User: How does this antibody Fv sit on its target, a DUF2255 family protein from a Chloroflexota bacterium?

Target: MEIETVSRDGVVHRTIIWIVADDRDAHVRSVRGARGRWYRELRDRPEGALILAGNRVPVRGVAASDAASIELVSDLLRAKYGHRSAASTESMLTPETLPTTLRLEPA

Starting design: VH: EVQLVQSGAEVKKPGASVKVSCKASGYNILKYFMYWVRQAPGQGLEWIGEIYPILNETNFNEKFKSRATLTVDTSTSTAYLELSSLRSEDTAVYYCARGVFLNYWGQGTLVTVSS VL: DIQMTQSPSSLSASVGDRVTITCKASQNINDDLAWFQQKPGKAPKGLIYSASTLQSGVPSRFSGSGSGTDFTLTISSLQPEDFATYYCQQYYSDALTFGQGTKVEIK

In silico complex, binder last:
């Protein structure tokens, strides 16, 4: 799945991301922590999009870096991806990545 | 207790290479960014580059990109900076620092480049 | 690259003085700014990150403020151990950059 973000100069970027959801919201986390380009761009301009099977779904990124949200998203990441890729899942659970937890809301 | 202990001072001739080590203890070196910063005598701080060991990814100041190599040996918990094609203006104290906020610093390694 | 300009380059002050140091970024860096203290012959020591958050163990006489392009480090009552060089540093962009430093000297 890709997230679409826009730079300050108006350049559109699409980045492959991991996405998790509960009954209410979708969530994302930057595997590169605060250094991730899509994360920085979405912080600057919260209006982005998900690319789902070639379809563009507008979203708004909202900070979800409180302790409860971080733990929820960590649990969802373990549940969805932990069986298939333990190493890649661990890379999403580092102290560098946790503060980059975002909720994606419909735009 | 987080500690970063760097290798000792080096004296090099122009055109040589240097490899500075930074041994980490008190945390898992895999899970944090490691930054390299230098300071020429009487000058300010200059970022060289960073490595994120869990992804094995690097990012460099363009000034150093062609001459710098960053590696990590997780079995020894040691990060390395290698700088090649040394010039006199590379004379500096070289520091390693951990994490996106550069919270922990090594003691520094003086590299002197002279003919 | 984002240029970081500190003012003043140096200052002389007495114990007990209120000291302010400014840092200006050449473009908006949100609050992705850190302050460091460095004494002669020593490695830098982190004081503040995220513009205003004190590092663990840093005395409360240090404070940071600002967002966007203009940032300030304040020492409310200068102590003998505070005579040092101070650097600001942005971590917003891919290329990390430091200010040129501000030397705080004893009057």
């Amino acid at each position: 799945m890709e997230i679409e973000t826009v730079s300050r100069d108006g350049v559109v970027h699409r980045t492959i991301i991991w996405i998790v959801a509960d009954d209410r919201d979708a969530h994302v986390r930057s595997v590169r922590g605060a250094r991730g380009r899509w994360y920085r761009e979405l912080r600057d301009r919260p209006e982005g999009a998900l690319i789902l099977a070639g379809n563009r779904v507008p979203v708004r990124g909202v900070a979800a870096s409180d302790a409860a949200s971080i733990e929820l998203v960590s649990d969802l990441l373990r549940a969805k991806y932990g069986h298939r890729s333990a190493a890649s899942t661990e890379s999403m659970l580092t102290p560098e990545t946790l503060p980059t937890t975002l909720r994606l809301e419909p735009a | 207790e987080v500690q970063l202990v760097q290798s000792g001072a080096e004296v090099k001739k122009p055109g040589a290479s240097v490899k500075v080590s930074c041994k980490a203890s008190g945390y898992n070196i895999l899970k944090y960014f490691m930054y390299w910063v230098r300071q020429a005598p009487g000058q300010g701080l200059e970022w060289i580059g960073e490595i994120y060991p869990i992804l094995n990814e690097t990012n460099f100041n363009e000034k150093f990109k062609s001459r710098a190599t960053l590696t990590v040996d997780t079995s020894t918990s040691t990060a390395y900076l290698e700088l090649s094609s040394l010039r006199s203006e590379d004379t500096a104290v070289y520091y390693c620092a951990r994490g996106v906020f550069l919270n922990y610093w090594g003691q520094g390694t003086l590299v002197t480049v002279s003919s | 690259d984002i240029q970081m300009t500190q003012s003043p380059s140096s200052l002389s002050a007495s114990v007990g003085d209120r000291v302010t140091i400014t840092c200006k970024a050449s473009q908006n860096i949100n609050d992705d700014l850190a302050w460091f203290q460095q004494k002669p012959g020593k490695a830098p020591k982190g004081l503040i990150y995220s513009a205003s958050t004190l590092q663990s163990g840093v005395p409360s006489r240090f404070s940071g403020s600002g967002s966007g392009t203009d940032f300030t480090l304040t020492i409310s009552s200068l102590q003998p151990e505070d005579f040092a060089t101070y650097y600001c540093q942005q971590y917003y962009s891919d290329a990390l950059t430091f200010g040129q430093g501000t030397k705080v000297e004893i009057k």

Model: Its acidic residues meet a patch of arginines. Numbering sequentially along each chain, heavy E50 and E57 form salt bridges with target R35 and R32 respectively, light D94 with target R40, and light D31 and D32 with target R43. Light Y92 lies against target R8 and D44, while heavy CDR-H1 covers target E90 and the T94–E96 loop.

All structures and effects described here are a model's predictions, unverified by experiment.

User: Does light D94Q disrupt association with the target?

Model: Yes, association is predicted to suffer. In CDR-L3, D94 forms a salt bridge with target R40 and a backbone hydrogen bond with target R35. Glutamine removes the negative charge, a plausible cause, though the variant cannot be placed reliably on the target. The starting design remains the running best.

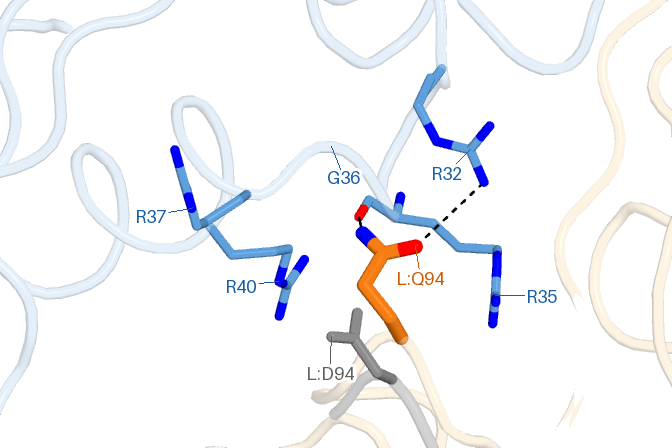
Light D94Q, with the old side chain gray, the new one orange, and target residues including R35 and R40 blue. Each close-up shows one of several predicted models, with close polar atoms joined by dashes; the text counts only contacts that most of the models share.

User: Would heavy I54Y/L55V with light L96W strengthen the grip?

Model: No, the modelled grip weakens, so these are dropped. Heavy I54 and L55 in CDR-H2 touch target S91 and V31 respectively, and light L96 rests against target R35. The larger aromatic rings may fit poorly, but the new arrangement is uncertain and no substitution can be blamed alone.

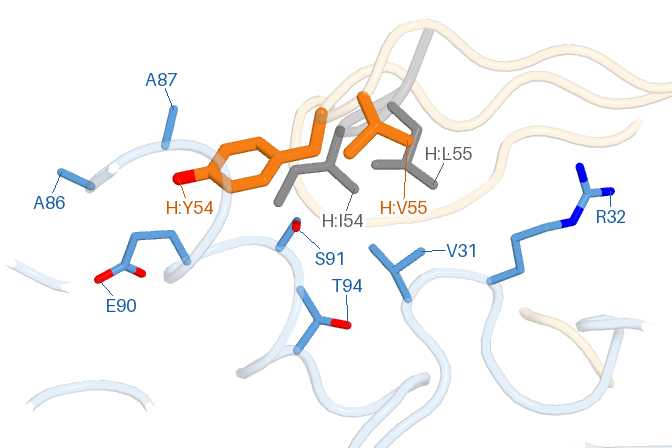
Heavy I54Y/L55V with target V31, R32, A87 and S91.

User: Would you expect light Y92W to destabilise the complex?

Model: No, the complex is predicted to be far more stable, and this becomes the running best. The CDR-L3 tyrosine hydrogen-bonds to target R8 and D44. Tryptophan gives up those bonds but still lies against both residues, keeps the backbone hydrogen bond to target R40 and adds packing against it. Its broader ring probably suits the flat faces and long stems of these arginines. Elsewhere, heavy I54 gains contact with target T94, and heavy V100 loses its backbone bond to target E96.

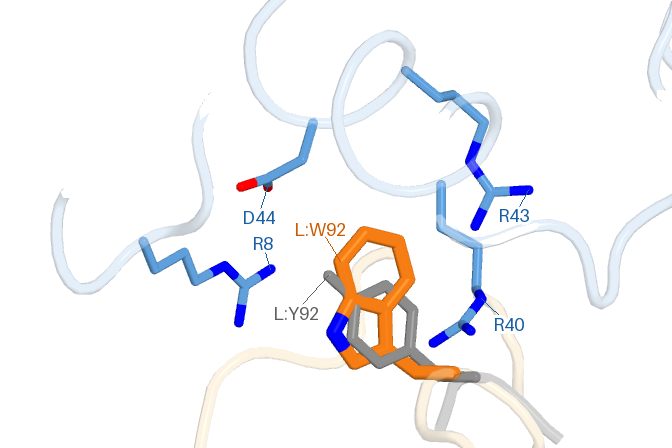
Light Y92W with target R8, R40, R43 and D44.

User: Does heavy K31L/F101Y with light L96I weaken or strengthen the grip?

Model: It greatly weakens the predicted grip, so the running best stands. Heavy K31 now rests on target T94 and P95, whereas leucine only grazes that region. Heavy position 101 in CDR-H3 makes no lasting contact with either ring, and light I96 keeps the contact with target R35. Looser packing at heavy 31 may contribute, even though heavy V100 gains packing on target E96 and light Y91 a backbone bond to target R35.

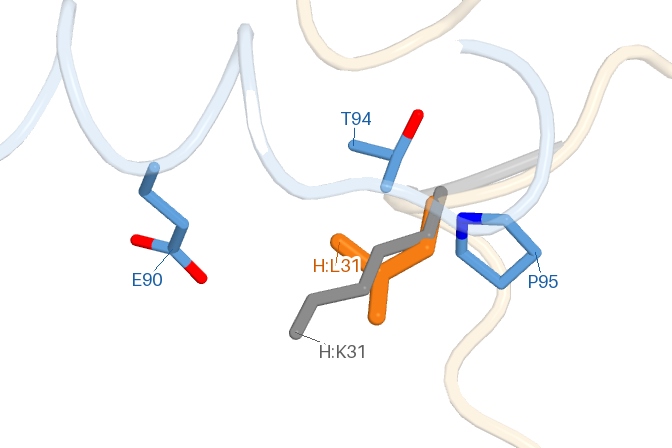
Heavy K31L with target E90, T94 and P95.

User: Will the target be bound less tightly after heavy Y52F/E57D with light I29V?

Model: Yes, weaker binding is expected, and the variant is set aside. Without its hydroxyl, heavy F52 loses the hydrogen bond to target T94 while staying against target E96. Heavy D57 preserves the salt bridge to target R32. Light V29 loses a faint contact with target R8, and light N30 loses its hydrogen bond to that arginine. The lost bonds could explain the decline, but their effects cannot be separated.

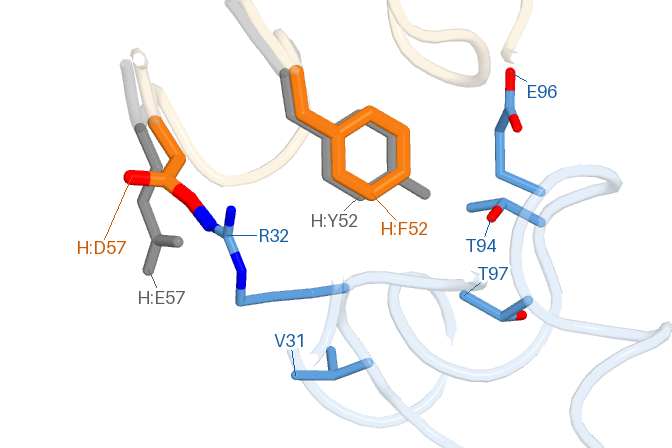
Heavy Y52F/E57D with target R32, T94 and E96.

User: Evaluate heavy K31R with light N30A/S93L: better binder, worse binder, or equivalent?

Model: A much worse binder, by prediction, so nothing carries forward. Beforehand, heavy K31 touches target T94 and P95, light N30 hydrogen-bonds to target R8, and light S93 has a backbone bond to target R35. Alanine cannot replace asparagine's polar side chain, but without a dependable structure for the variant, the cause stays open.

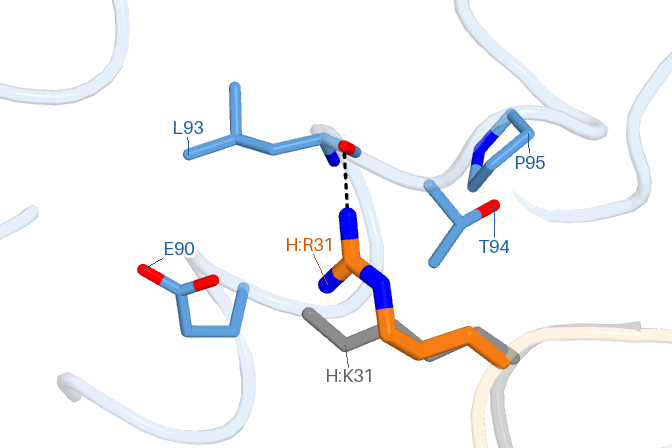
Heavy K31R with target E90, L93, T94 and P95.

User: Does heavy K31L alone disrupt association?

Model: Yes, computed association falls sharply, and lysine stays. Leucine keeps contact with target P95 but loses target T94, and heavy F33 comes away from target R32. In this setting, the long, flexible lysine seems to fit the polar surface better than a branched hydrophobic side chain.

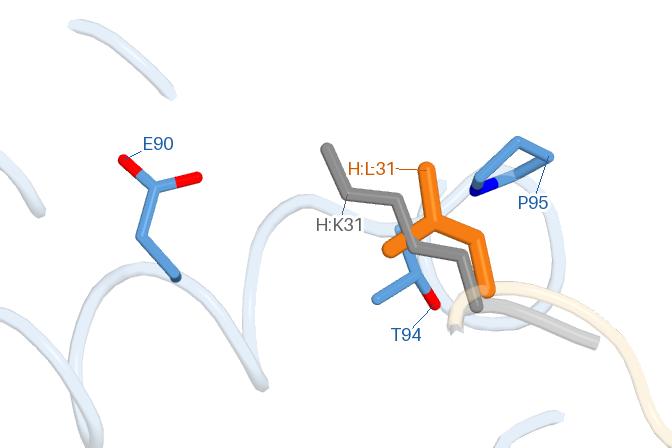
Heavy K31L beside target E90, T94 and P95.

User: Would heavy F33P/F101Y with light L96I strengthen the grip?

Model: Yes, predicted binding strengthens, and all three join light Y92W in the running best. Heavy F33 lies against target R32, R35 and E96, with a backbone bond to the last. Proline, which lacks a backbone NH, merely brushes target E96. Heavy Y101 now reaches that glutamate, and light I96 still meets target R35.

The neighbours rearrange too: heavy Y52 leaves target T94 and E96 for target R32, heavy K31 settles against target E90, and heavy Y32 gains target T94 as heavy I54 loses it. The benefit may come from this resettling, with no one substitution isolated.

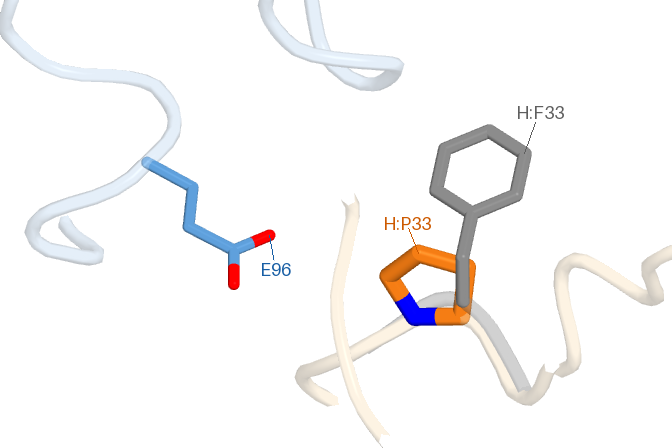
Heavy F33P with target E96, the old binder superimposed on the new arrangement.

User: Would you expect heavy E50Q to destabilise the complex?

Model: Yes, severe destabilisation is predicted, so glutamate stays. Heavy E50 in CDR-H2 forms a salt bridge with target R35. The variant's contacts are uncertain, but glutamine is nearly the same size and neutral, which suggests that the charge itself matters.

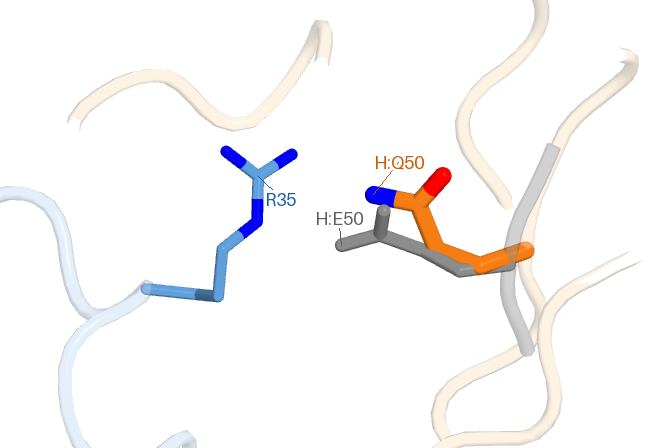
Heavy E50Q with target R35, the variant superimposed on the earlier arrangement.

User: Does heavy Y32R/P33I with light Y91N weaken or strengthen the grip?

Model: It weakens the modelled grip greatly, leaving the running best unchanged. Heavy Y32 covers target T94 and E96, heavy P33 skims target E96, and light Y91 touches target A34 and makes a backbone bond to target R35. Removing both aromatic rings may cost packing, though no trustworthy placement emerges to confirm it.

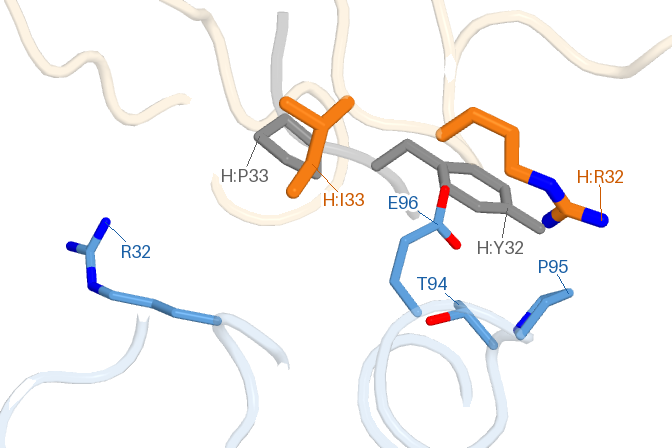
Heavy Y32R/P33I with target R32, T94, P95 and E96.

User: Will the target be bound less tightly after heavy K31F/G99E with light W92H?

Model: Yes, far less tightly in the prediction, so these are discarded. Heavy F31 touches target A87 and E90 but lacks lysine's salt bridge to the latter. Heavy G99 only skirts target E96, and glutamate there brings like charges together. Light H92 hydrogen-bonds to target R8 but loses tryptophan's packing on target R40 and D44. Heavy Y32 and Y101 also lose target E96. Repulsion and reduced packing probably both contribute.

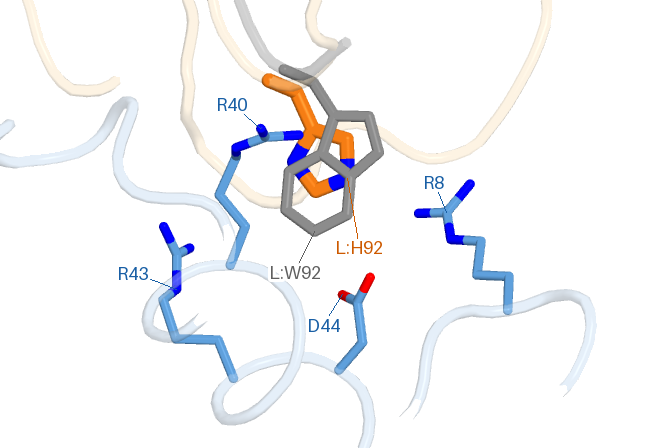
Light W92H with target R8, R40, R43 and D44.

User: Evaluate heavy K31L/Y52F/E57D: better, worse, or equivalent?

Model: A better predicted binder, and the new running best. Heavy L31 gives up the salt bridge to target E90 and contact with target T94, lying against target E90 and S91 instead. Heavy F52 keeps target R32 and adds target R35, while heavy D57 retains the salt bridge to target R32.

Each of these appears in an earlier losing variant, so context evidently matters. With heavy P33/Y101 and light I96 present, heavy Y52 has already lost its hydrogen bond to target T94, so removing its hydroxyl may now cost little. The gain belongs to the set.

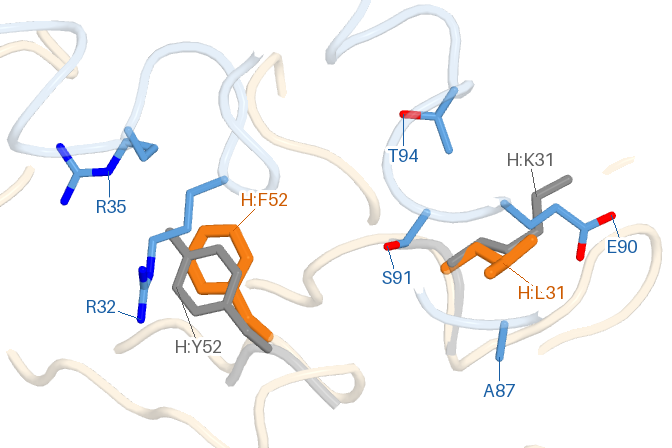
Heavy K31L/Y52F with target R32, R35, E90 and S91.

User: Does heavy I54T disrupt association?

Model: No, predicted association is essentially unaffected, and the running best keeps isoleucine. Heavy I54 sits against the target helix at A87, S88 and S91. The smaller threonine only grazes that helix, and heavy Y32 loses target P95, so this packing appears to contribute little.

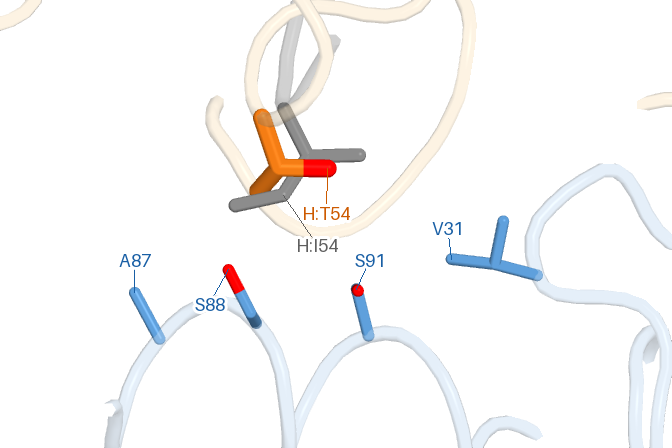
Heavy I54T with target V31, A87, S88 and S91.

User: Would you expect heavy Y32R with light D32S/S93T to destabilise the complex?

Model: Yes, the complex is expected to be far less stable, and the variant is dropped. It removes the heavy Y32 ring from target T94, P95 and E96, and the light D32 charge from target R43. Threonine could in principle keep light S93's backbone bond to target R35. The lost ring and charge are therefore likelier causes, although the new geometry is unresolved.

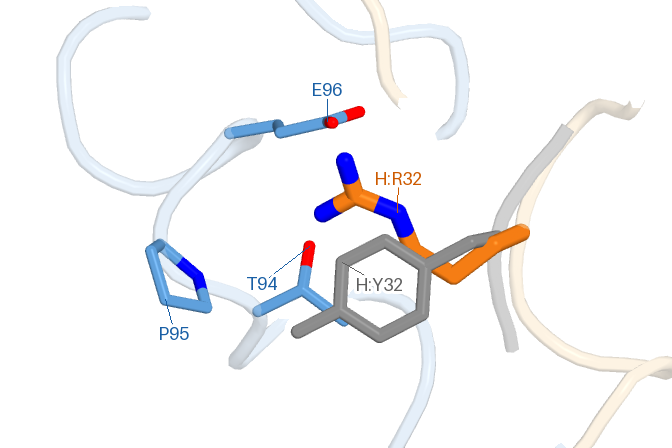
Heavy Y32R with target T94, P95 and E96, the variant superimposed on the earlier arrangement.

User: Would light S93F strengthen the grip?

Model: No, computed binding stays roughly level, so serine remains. Phenylalanine keeps the backbone hydrogen bond to target R35, which probably explains why such a different side chain is tolerated. Heavy Y32 loses contact with target P95 at no evident cost.

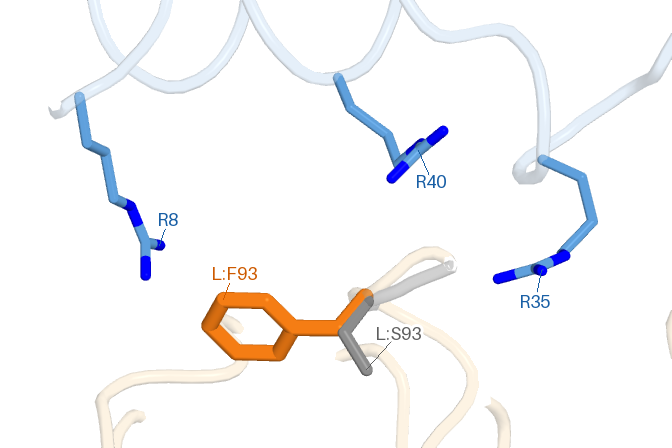
Light S93F with target R8, R35 and R40.

User: Which design is best overall, and what does this target want?

Model: The best carries heavy K31L/F33P/Y52F/E57D/F101Y and light Y92W/L96I. It is predicted to bind far better than the start, with a confidently modelled interface.

Final design: VH: EVQLVQSGAEVKKPGASVKVSCKASGYNILLYPMYWVRQAPGQGLEWIGEIFPILNDTNFNEKFKSRATLTVDTSTSTAYLELSSLRSEDTAVYYCARGVYLNYWGQGTLVTVSS VL: DIQMTQSPSSLSASVGDRVTITCKASQNINDDLAWFQQKPGKAPKGLIYSASTLQSGVPSRFSGSGSGTDFTLTISSLQPEDFATYYCQQYWSDAITFGQGTKVEIK

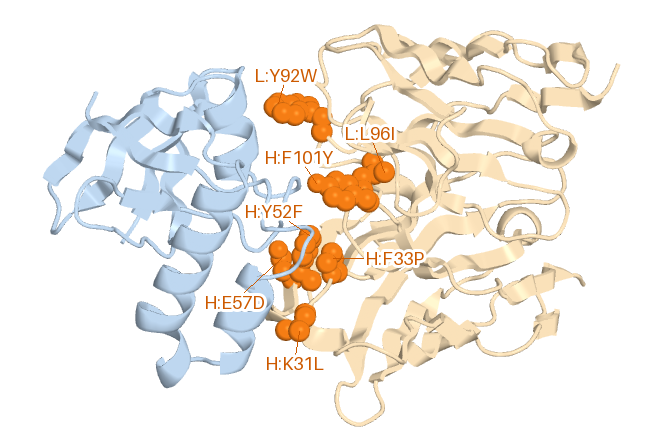
The whole final complex, with the target pale blue, the binder pale orange, and side chains that differ from the start as orange spheres.

The predictions favor acidic side chains facing the target's arginines. Single substitutions support this at heavy E50, opposite target R35, and light D94, opposite target R40. Heavy D57 and light D31 and D32 extend the pattern to target R32 and R43. They also favor a broad aromatic ring at light 92, where tryptophan gives the clearest individual gain.

Heavy Y32, V100 and Y101 cover the target loop around E96. Heavy L31 and F52 supply hydrophobic packing, but appear in a winning variant only alongside heavy P33/Y101 and light I96. Heavy 54 tolerates threonine, and light 93 phenylalanine.

The predictions argue against neutralising the paired acids and, less certainly because those substitutions come in groups, against arginine at heavy 32, an acid at heavy 99 beside target E96, or a small ring at light 92.